Side-chain replacements in a nanobody against an Alistipes DUF4099 protein

The target is a DUF4099 domain-containing protein from Alistipes, possibly a single domain of it: MERFDESAIDWVAAAKRGISRRMLKEYGFLELLLEGGTTPVIPLTLTLADVTIKLDATLRLTEDCDKNVRFEVLGYGWEE

The starting nanobody, numbered sequentially rather than by an antibody scheme, is: QVQLQESGGGLVQAGGSLRLSCAASGSTSGIDSMGWYRQAPGKQREFVAISIDVLYVYAGSVKGRFTISRDNAKNTVYLQMNSLEPEDTAVYYCNVVRNRRQYWGQGTQVTVSA

A model of the two together, with the target as the first chain:
């Protein structure tokens, strides 16, 4: 049972920030996310504004008050 | 030429909740990110949470207790703070990045009593 429609995800924006659809599908996390699940802790390299950070984090999807689907990234440590 | 108006701070007992708001006005087209930092007395300002494109990113210290959300139509970012602890006591600052420039609010005090 999916809680999110994949077509509502802006994959171009996600990939720009460091989260690619291909990576998530290859590791089996895409379906987990679409069902409202949370990934295990995984290493990510994110681009935030003008900085790149490396962190270990979990991912889940959430829906904003204006109905945009977003990635919720819960960090466990930071490296800039 | 971005003005930031924060609200929602105050005094709350441990275990309580607060919701912070930050509204951006002025030249708001091209806002890239909106987020929250905090600074406790005698400490350096630390990252709390940021909304950027399709990402909501949180520091590990607030994991599971704080939720960021963003209303792009109102150029407003929110921070819902639950299960507050005395260690969360700090001045909370709104941060906006627009066209590679940072803008900071004046800060709102959050005090969590034991």
């Amino acid at each position: 049972m999916e809680r999110f429609d994949e077509s509502a995800i802006d994959w171009v924006a996600a990939a720009k920030r460091g989260i690619s659809r291909r990576m998530l599908k290859e590791y089996g996390f895409l379906e987990l996310l679409l069902e409202g699940g949370t990934t295990p802790v995984i290493p990510l390299t994110l681009t935030l504004a003008d900085v790149t950070i490396k962190l270990d984090a979990t991912l889940r999807l959430t829906e904003d008050c204006d109905k945009n689907v977003r990635f919720e990234v819960l960090g466990y440590g930071w490296e800039e | 030429q971005v003005q930031l108006q924060e609200s929602g701070g105050g005094l709350v007992q441990a275990g309580g909740s607060l919701r912070l708001s930050c509204a951006a006005s002025g030249s708001t087209s091209g806002i890239d990110s909106m987020g929250w930092y905090r600074q406790a007395p005698g400490k350096q300002r630390e990252f709390v949470a940021i909304s950027i494109d399709v990402l909501y990113v949180y520091a590990g210290s607030v994991k599971g207790r704080f939720t960021i959300s963003r209303d792009n139509a109102k150029n407003t970012v929110y921070l819902q703070m639950n299960s507050l602890e005395p260690e969360d006591t700090a001045v909370y600052y709104c941060n906006v990045v627009r066209n590679r420039r940072q803008y900071w609010g004046q800060g709102t005090q959050v005090t969590v009593s034991a």

Every structure and binding outcome here is a prediction from computed models, not a measurement.

Could V54E with V57I, both in CDR2, cost the binder some of its grip on the target? Prediction: Yes, the grip loosens greatly. In the parent sequence, V54 rests against target A13, A14 and F71, and V57 against target L48, V73 and W78. The candidate finds no reliable binding position. A charge in the first nonpolar patch is a plausible cause, though the replacements are not separated.

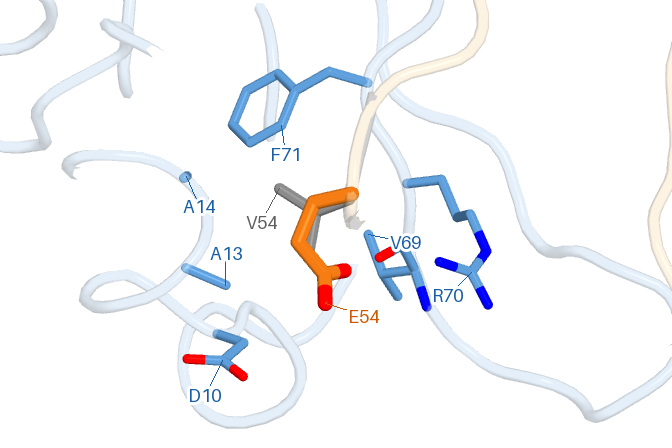
V54E near target A13, A14 and F71, with the old side chain gray, the new one orange and target residues blue. In every panel, a dashed line is a polar contact in that particular model; some don't hold up in repeat predictions, and the text doesn't count them.

Is the A59K candidate a stronger binder? Prediction: Yes, stronger. Alanine at this CDR2 position only grazes target G75 and W78, and lysine adds just a brush with L74, while binder Y56 loses its hydrogen bond to target R70. These contacts do not explain the gain. A59K enters the parent sequence.

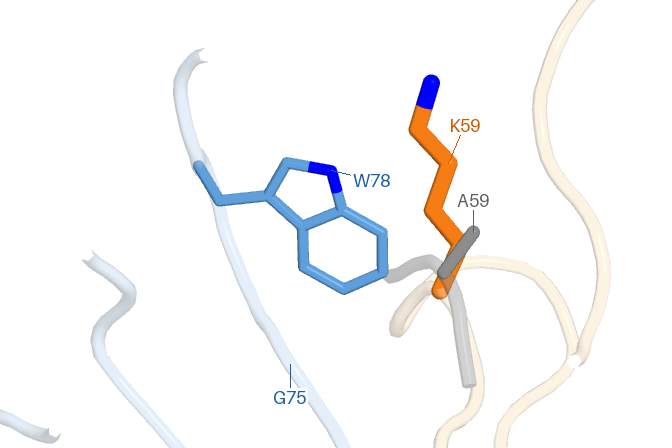
A59K beside target G75 and W78.

Should V54T with K59A be considered a gain-of-binding candidate? Prediction: No, it loses a great deal of binding. No dependable complex emerges. K59A merely restores the starting residue, which points to V54T. Threonine matches valine's shape, but its hydroxyl probably suits target A13, A14 and F71 poorly.

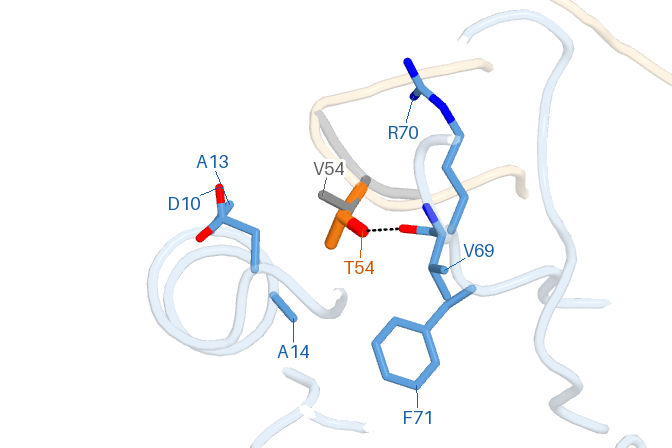
V54T near target A13, A14 and F71.

Would Y56H with R100K help or hurt the interaction? Prediction: Neither, really. Histidine gives up tyrosine's contact with target T62 but keeps the one with R70 and the backbone hydrogen bonds to F71 and V73. In CDR3, lysine still touches target D50 without arginine's salt bridge. Neither lost contact appears essential, and the parent sequence stands.

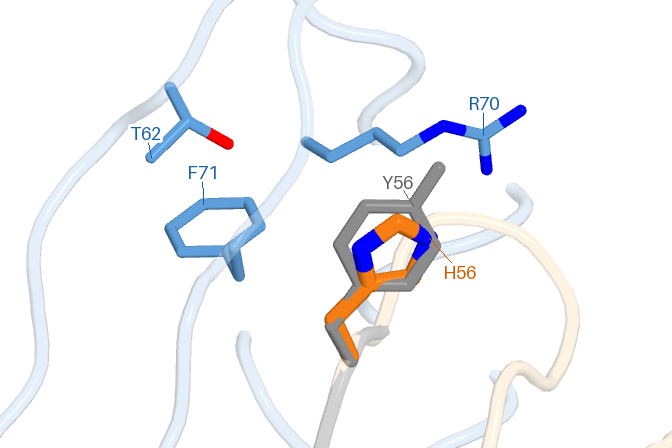
Y56H with target T62, R70 and F71.

Does the binder attach better after D53L and Y56Q? Prediction: No, it attaches far less well. Leucine cannot make D53's salt bridge to target R17, and glutamine removes the ring lying against target T62 and R70. The model cannot place this candidate confidently, and either replacement could be responsible.

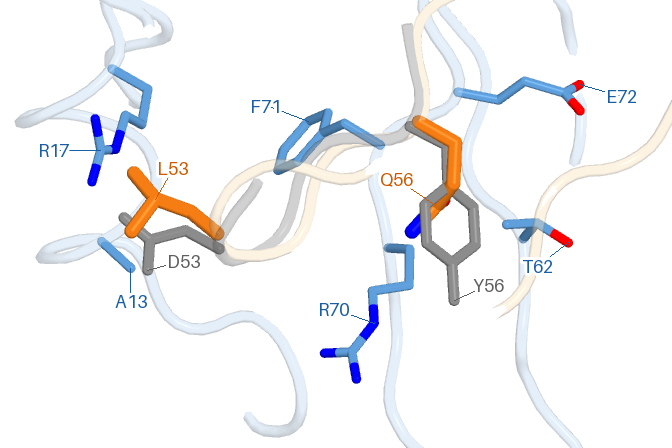
Y56Q and D53L laid onto the earlier design's pose, near target R17, T62 and R70.

If a candidate with D53Y and L55I were built, would it beat the parent sequence? Prediction: Probably not; it would fall far short. Its placement is uncertain. Tyrosine removes the charge facing target R17, while isoleucine branches closer to the backbone than leucine and may fit less well among target R17, L46 and F71.

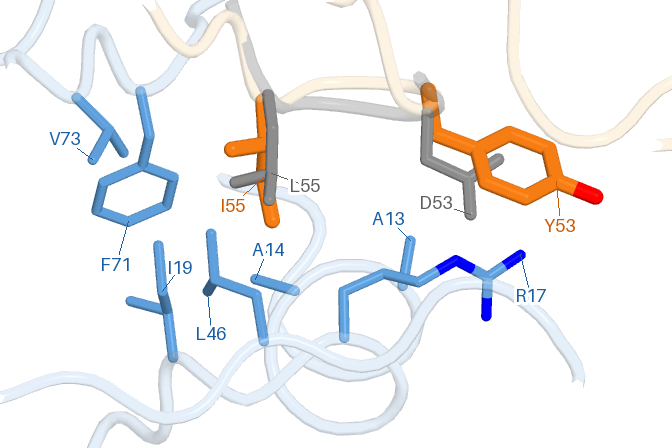
L55I and D53Y near target R17, L46 and F71.

Could S33R with L55Y weaken the binder's hold? Prediction: Yes, severely. In CDR1, serine skims target A49, and arginine only skims L48 and A49. Tyrosine hydrogen-bonds to the backbone of target A14 and I19 but loses leucine's contact with L46, and binder V57 parts from target W78. The larger ring may disturb the loop's seating despite its new bonds.

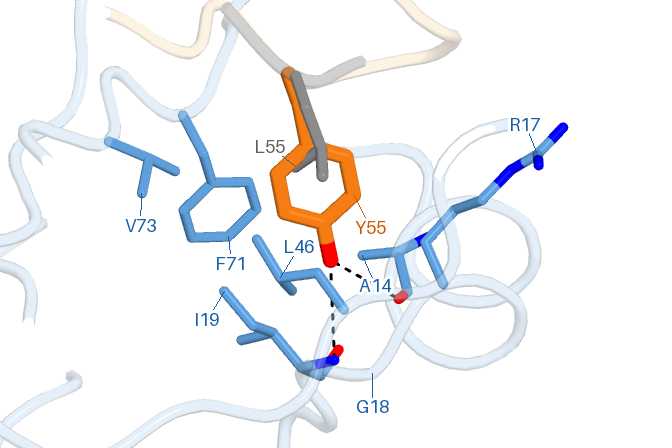
L55Y among target A14, R17, I19, L46 and F71.

Does combining I52Y, V54S and K59A make a stronger binder? Prediction: No, a much weaker one. No trustworthy arrangement appears. Tyrosine brings bulk where I52 meets target R17 and L48, serine offers less nonpolar surface to target A13 and A14, and the favorable K59 is gone. Their individual effects are unresolved.

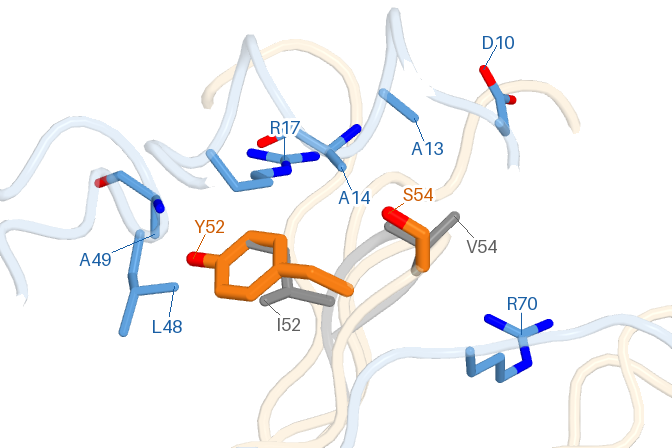
V54S and I52Y near target A13, A14, R17 and L48.

Do I50W, Y56I and K59M together count as a gain of binding? Prediction: No, they lose binding. Position 50, previously without steady contact, now reaches target L48 and I53, and methionine settles against target W78. Isoleucine loses target T62 but preserves the backbone bonds, while binder S51 and L55 gain hydrogen bonds to target R70. The added contacts leave the decline unexplained.

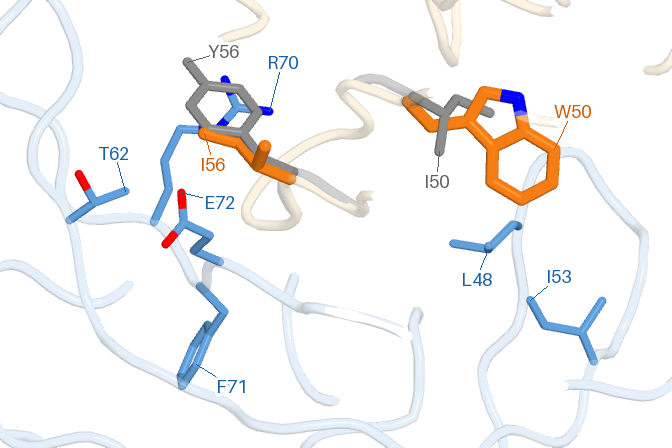
Y56I and I50W with target L48, I53, T62 and R70.

Would D53E, V54G and K59A help or hurt? Prediction: Hurt, and badly. The binder has no convincing position on the target. Glutamate keeps the charge that pairs with target R17 but lengthens its reach. Glycine removes the side chain covering target A13 and A14 and may loosen the loop, and K59 is lost too.

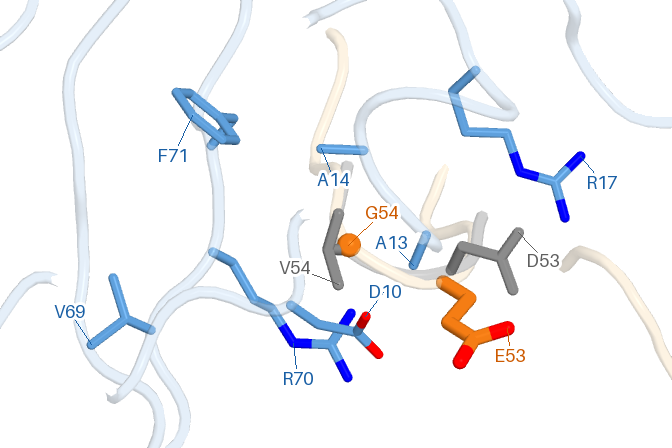
V54G and D53E near target A13, A14 and R17.

After I52K and D53Q, does the binder attach better than before? Prediction: No, much less well. The complex cannot be modeled reliably. Lysine puts a positive charge beside target R17 and L48 just as glutamine removes the neighboring negative one, so repulsion from R17 is a reasonable guess.

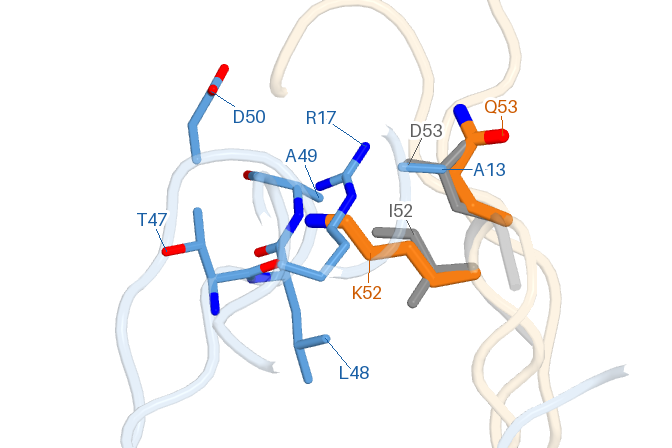
I52K and D53Q laid onto the earlier design's pose, near target R17 and L48.

Assuming Y56L with V97T were built, would it outdo the parent sequence? Prediction: Most likely, yes. Leucine drops target T62 but retains R70 and the backbone bonds to F71 and V73. In CDR3, threonine touches target A49 as valine did. Binder S51, V54 and L55 gain hydrogen bonds to target R70, though similar bonds accompanied the Y56I candidate's decline. Both replacements carry forward, with the credit undivided.

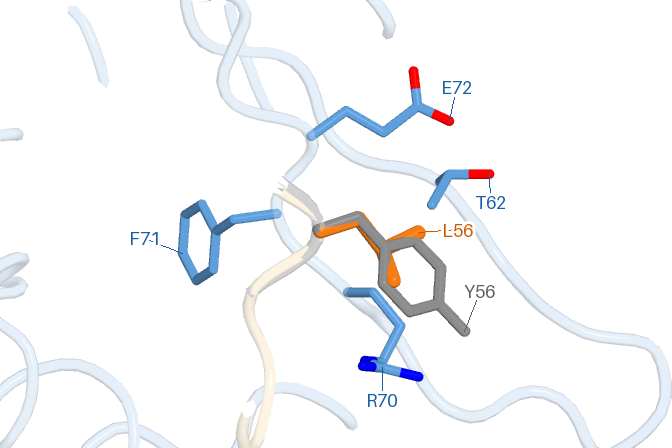
Y56L with target T62, R70 and F71.

Could D32L, Y58R and Q102E cost the binder some grip? Prediction: No, the grip tightens. Position 32 in CDR1 trades a salt bridge with target R17 for contact with A49. Arginine keeps position 58's backbone bonds to target V73 and G75 and lies against L74, while position 102 stays without steady contact. Binder S51, D53 and V54 lose hydrogen bonds to target R70, and the binder's framework R70 gains backbone bonds to target D64 and R70. Added nonpolar contact may contribute. All three replacements are kept.

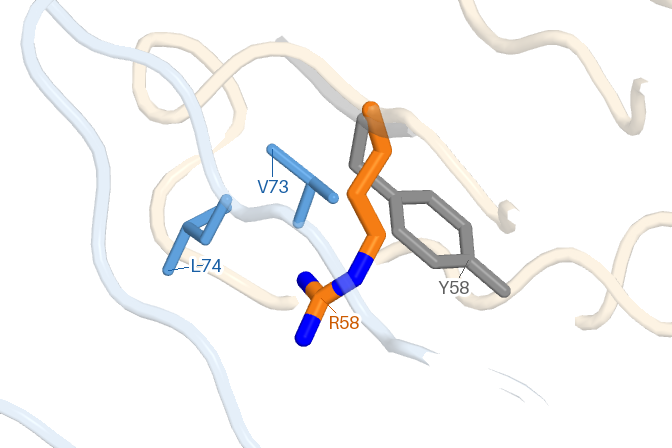
Y58R beside target V73 and L74.

Is the V54F candidate a stronger binder? Prediction: No, it is far weaker. This lone replacement leaves no credible binding position. Valine sits against A13 and A14 on a target helix while its backbone bonds to target F71, and a phenyl ring is probably too large for that space.

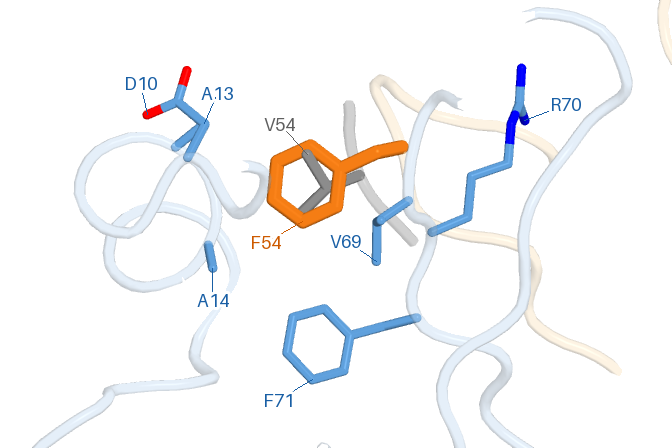
V54F near target A13, A14 and F71.

Should I52F be considered a gain-of-binding candidate? Prediction: No, it loses binding. Phenylalanine touches target R17, L48 and A49, just as isoleucine does, but binder L55 loses contact with target F71. The ring may displace its neighbor, at a cost that new salt bridges from binder R58 and R100 to target E72 and D50 do not repay.

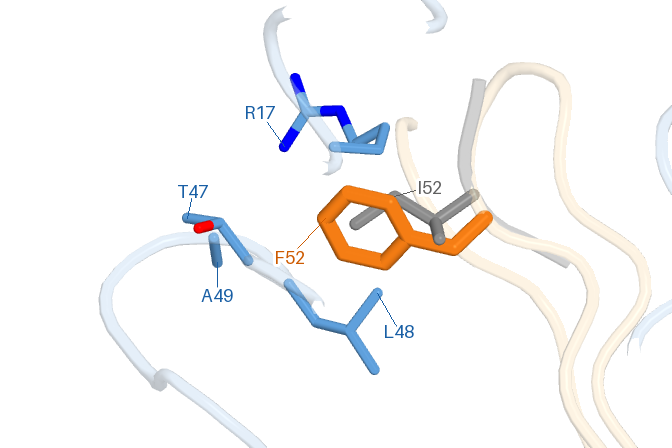
I52F beside target R17, L48 and A49.

Would V54I help or hurt the interaction? Prediction: Neither, really. Isoleucine keeps valine's contacts and also lies against target D10, R70 and F71. The site apparently accommodates an extra carbon without rewarding it, so the parent sequence keeps valine.

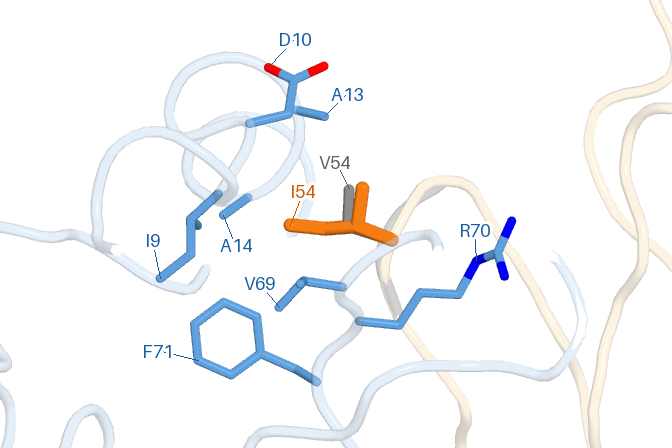
V54I among target D10, A13, A14, R70 and F71.

Do I52V, V57R and R58Y make the binder attach better? Prediction: No, it attaches far less well. The model settles on no clear complex. Valine shortens the side chain facing target R17, L48 and A49, and tyrosine restores the starting residue at 58. The likeliest trouble is a long, charged arginine where V57 meets target V73 and W78, though it is not isolated.

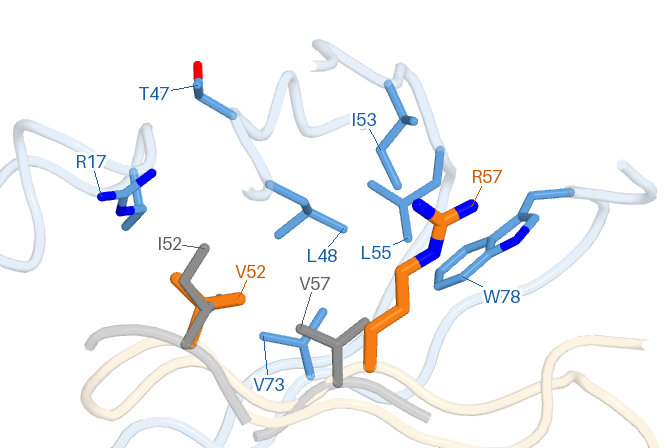
V57R and I52V laid onto the earlier design's pose, near target L48, V73 and W78.

Would a candidate carrying V54P and R58L beat the parent sequence? Prediction: Most likely, yes. Proline retains the contacts with target A13 and A14 and the backbone bond to F71, and may stiffen the loop. Leucine keeps position 58's backbone bonds and lies against target E72 as well as L74. Binder D53 switches its salt bridge from target R17 to R70, and binder L56 leaves target E72. Both replacements are kept, and neither can take sole credit.

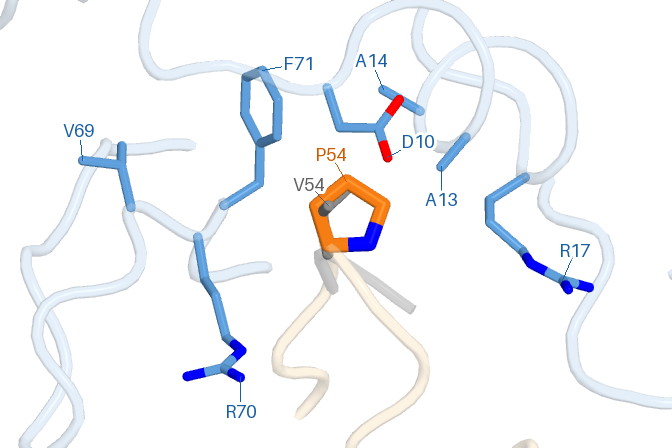
V54P near target A13, A14 and F71.

That candidate is the best overall, with a confidently modeled interface and far better predicted binding than the start. It carries D32L, V54P, Y56L, Y58L, A59K, V97T and Q102E: QVQLQESGGGLVQAGGSLRLSCAASGSTSGILSMGWYRQAPGKQREFVAISIDPLLVLKGSVKGRFTISRDNAKNTVYLQMNSLEPEDTAVYYCNVTRNRREYWGQGTQVTVSA

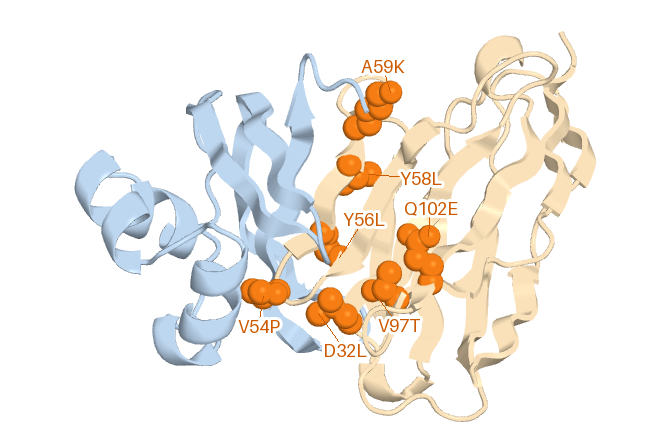
The final complex, with the target pale blue, the binder pale orange and side chains that differ from the start as orange spheres.

The predictions favor a binder whose CDR2 runs along the target's strand, with the backbone at binder positions 54, 56, 58 and 60 hydrogen-bonded to target F71, V73 and G75. Position 54 suits a compact nonpolar residue against target A13 and A14: valine, isoleucine or, alongside binder L58, proline. Aliphatic side chains are also favored around it, with binder I52 against target R17 and L48, L55 against I19, L46 and F71, and V57 against V73. Positions 56 and 58 are more tolerant, and the best design has leucine at both. Lysine is preferred to alanine at 59, beside target W78. Binder D53 pairs with a target arginine and seems worth keeping, although it is only ever replaced alongside other changes.

The predictions argue against polar residues, glycine or phenylalanine at binder position 54 and an aromatic ring at 52. Less certainly, they disfavor tyrosine at 55 and positive charge at 52 or 57. Extra contacts alone do not ensure better predicted binding, and a close fit along this short stretch appears to matter more.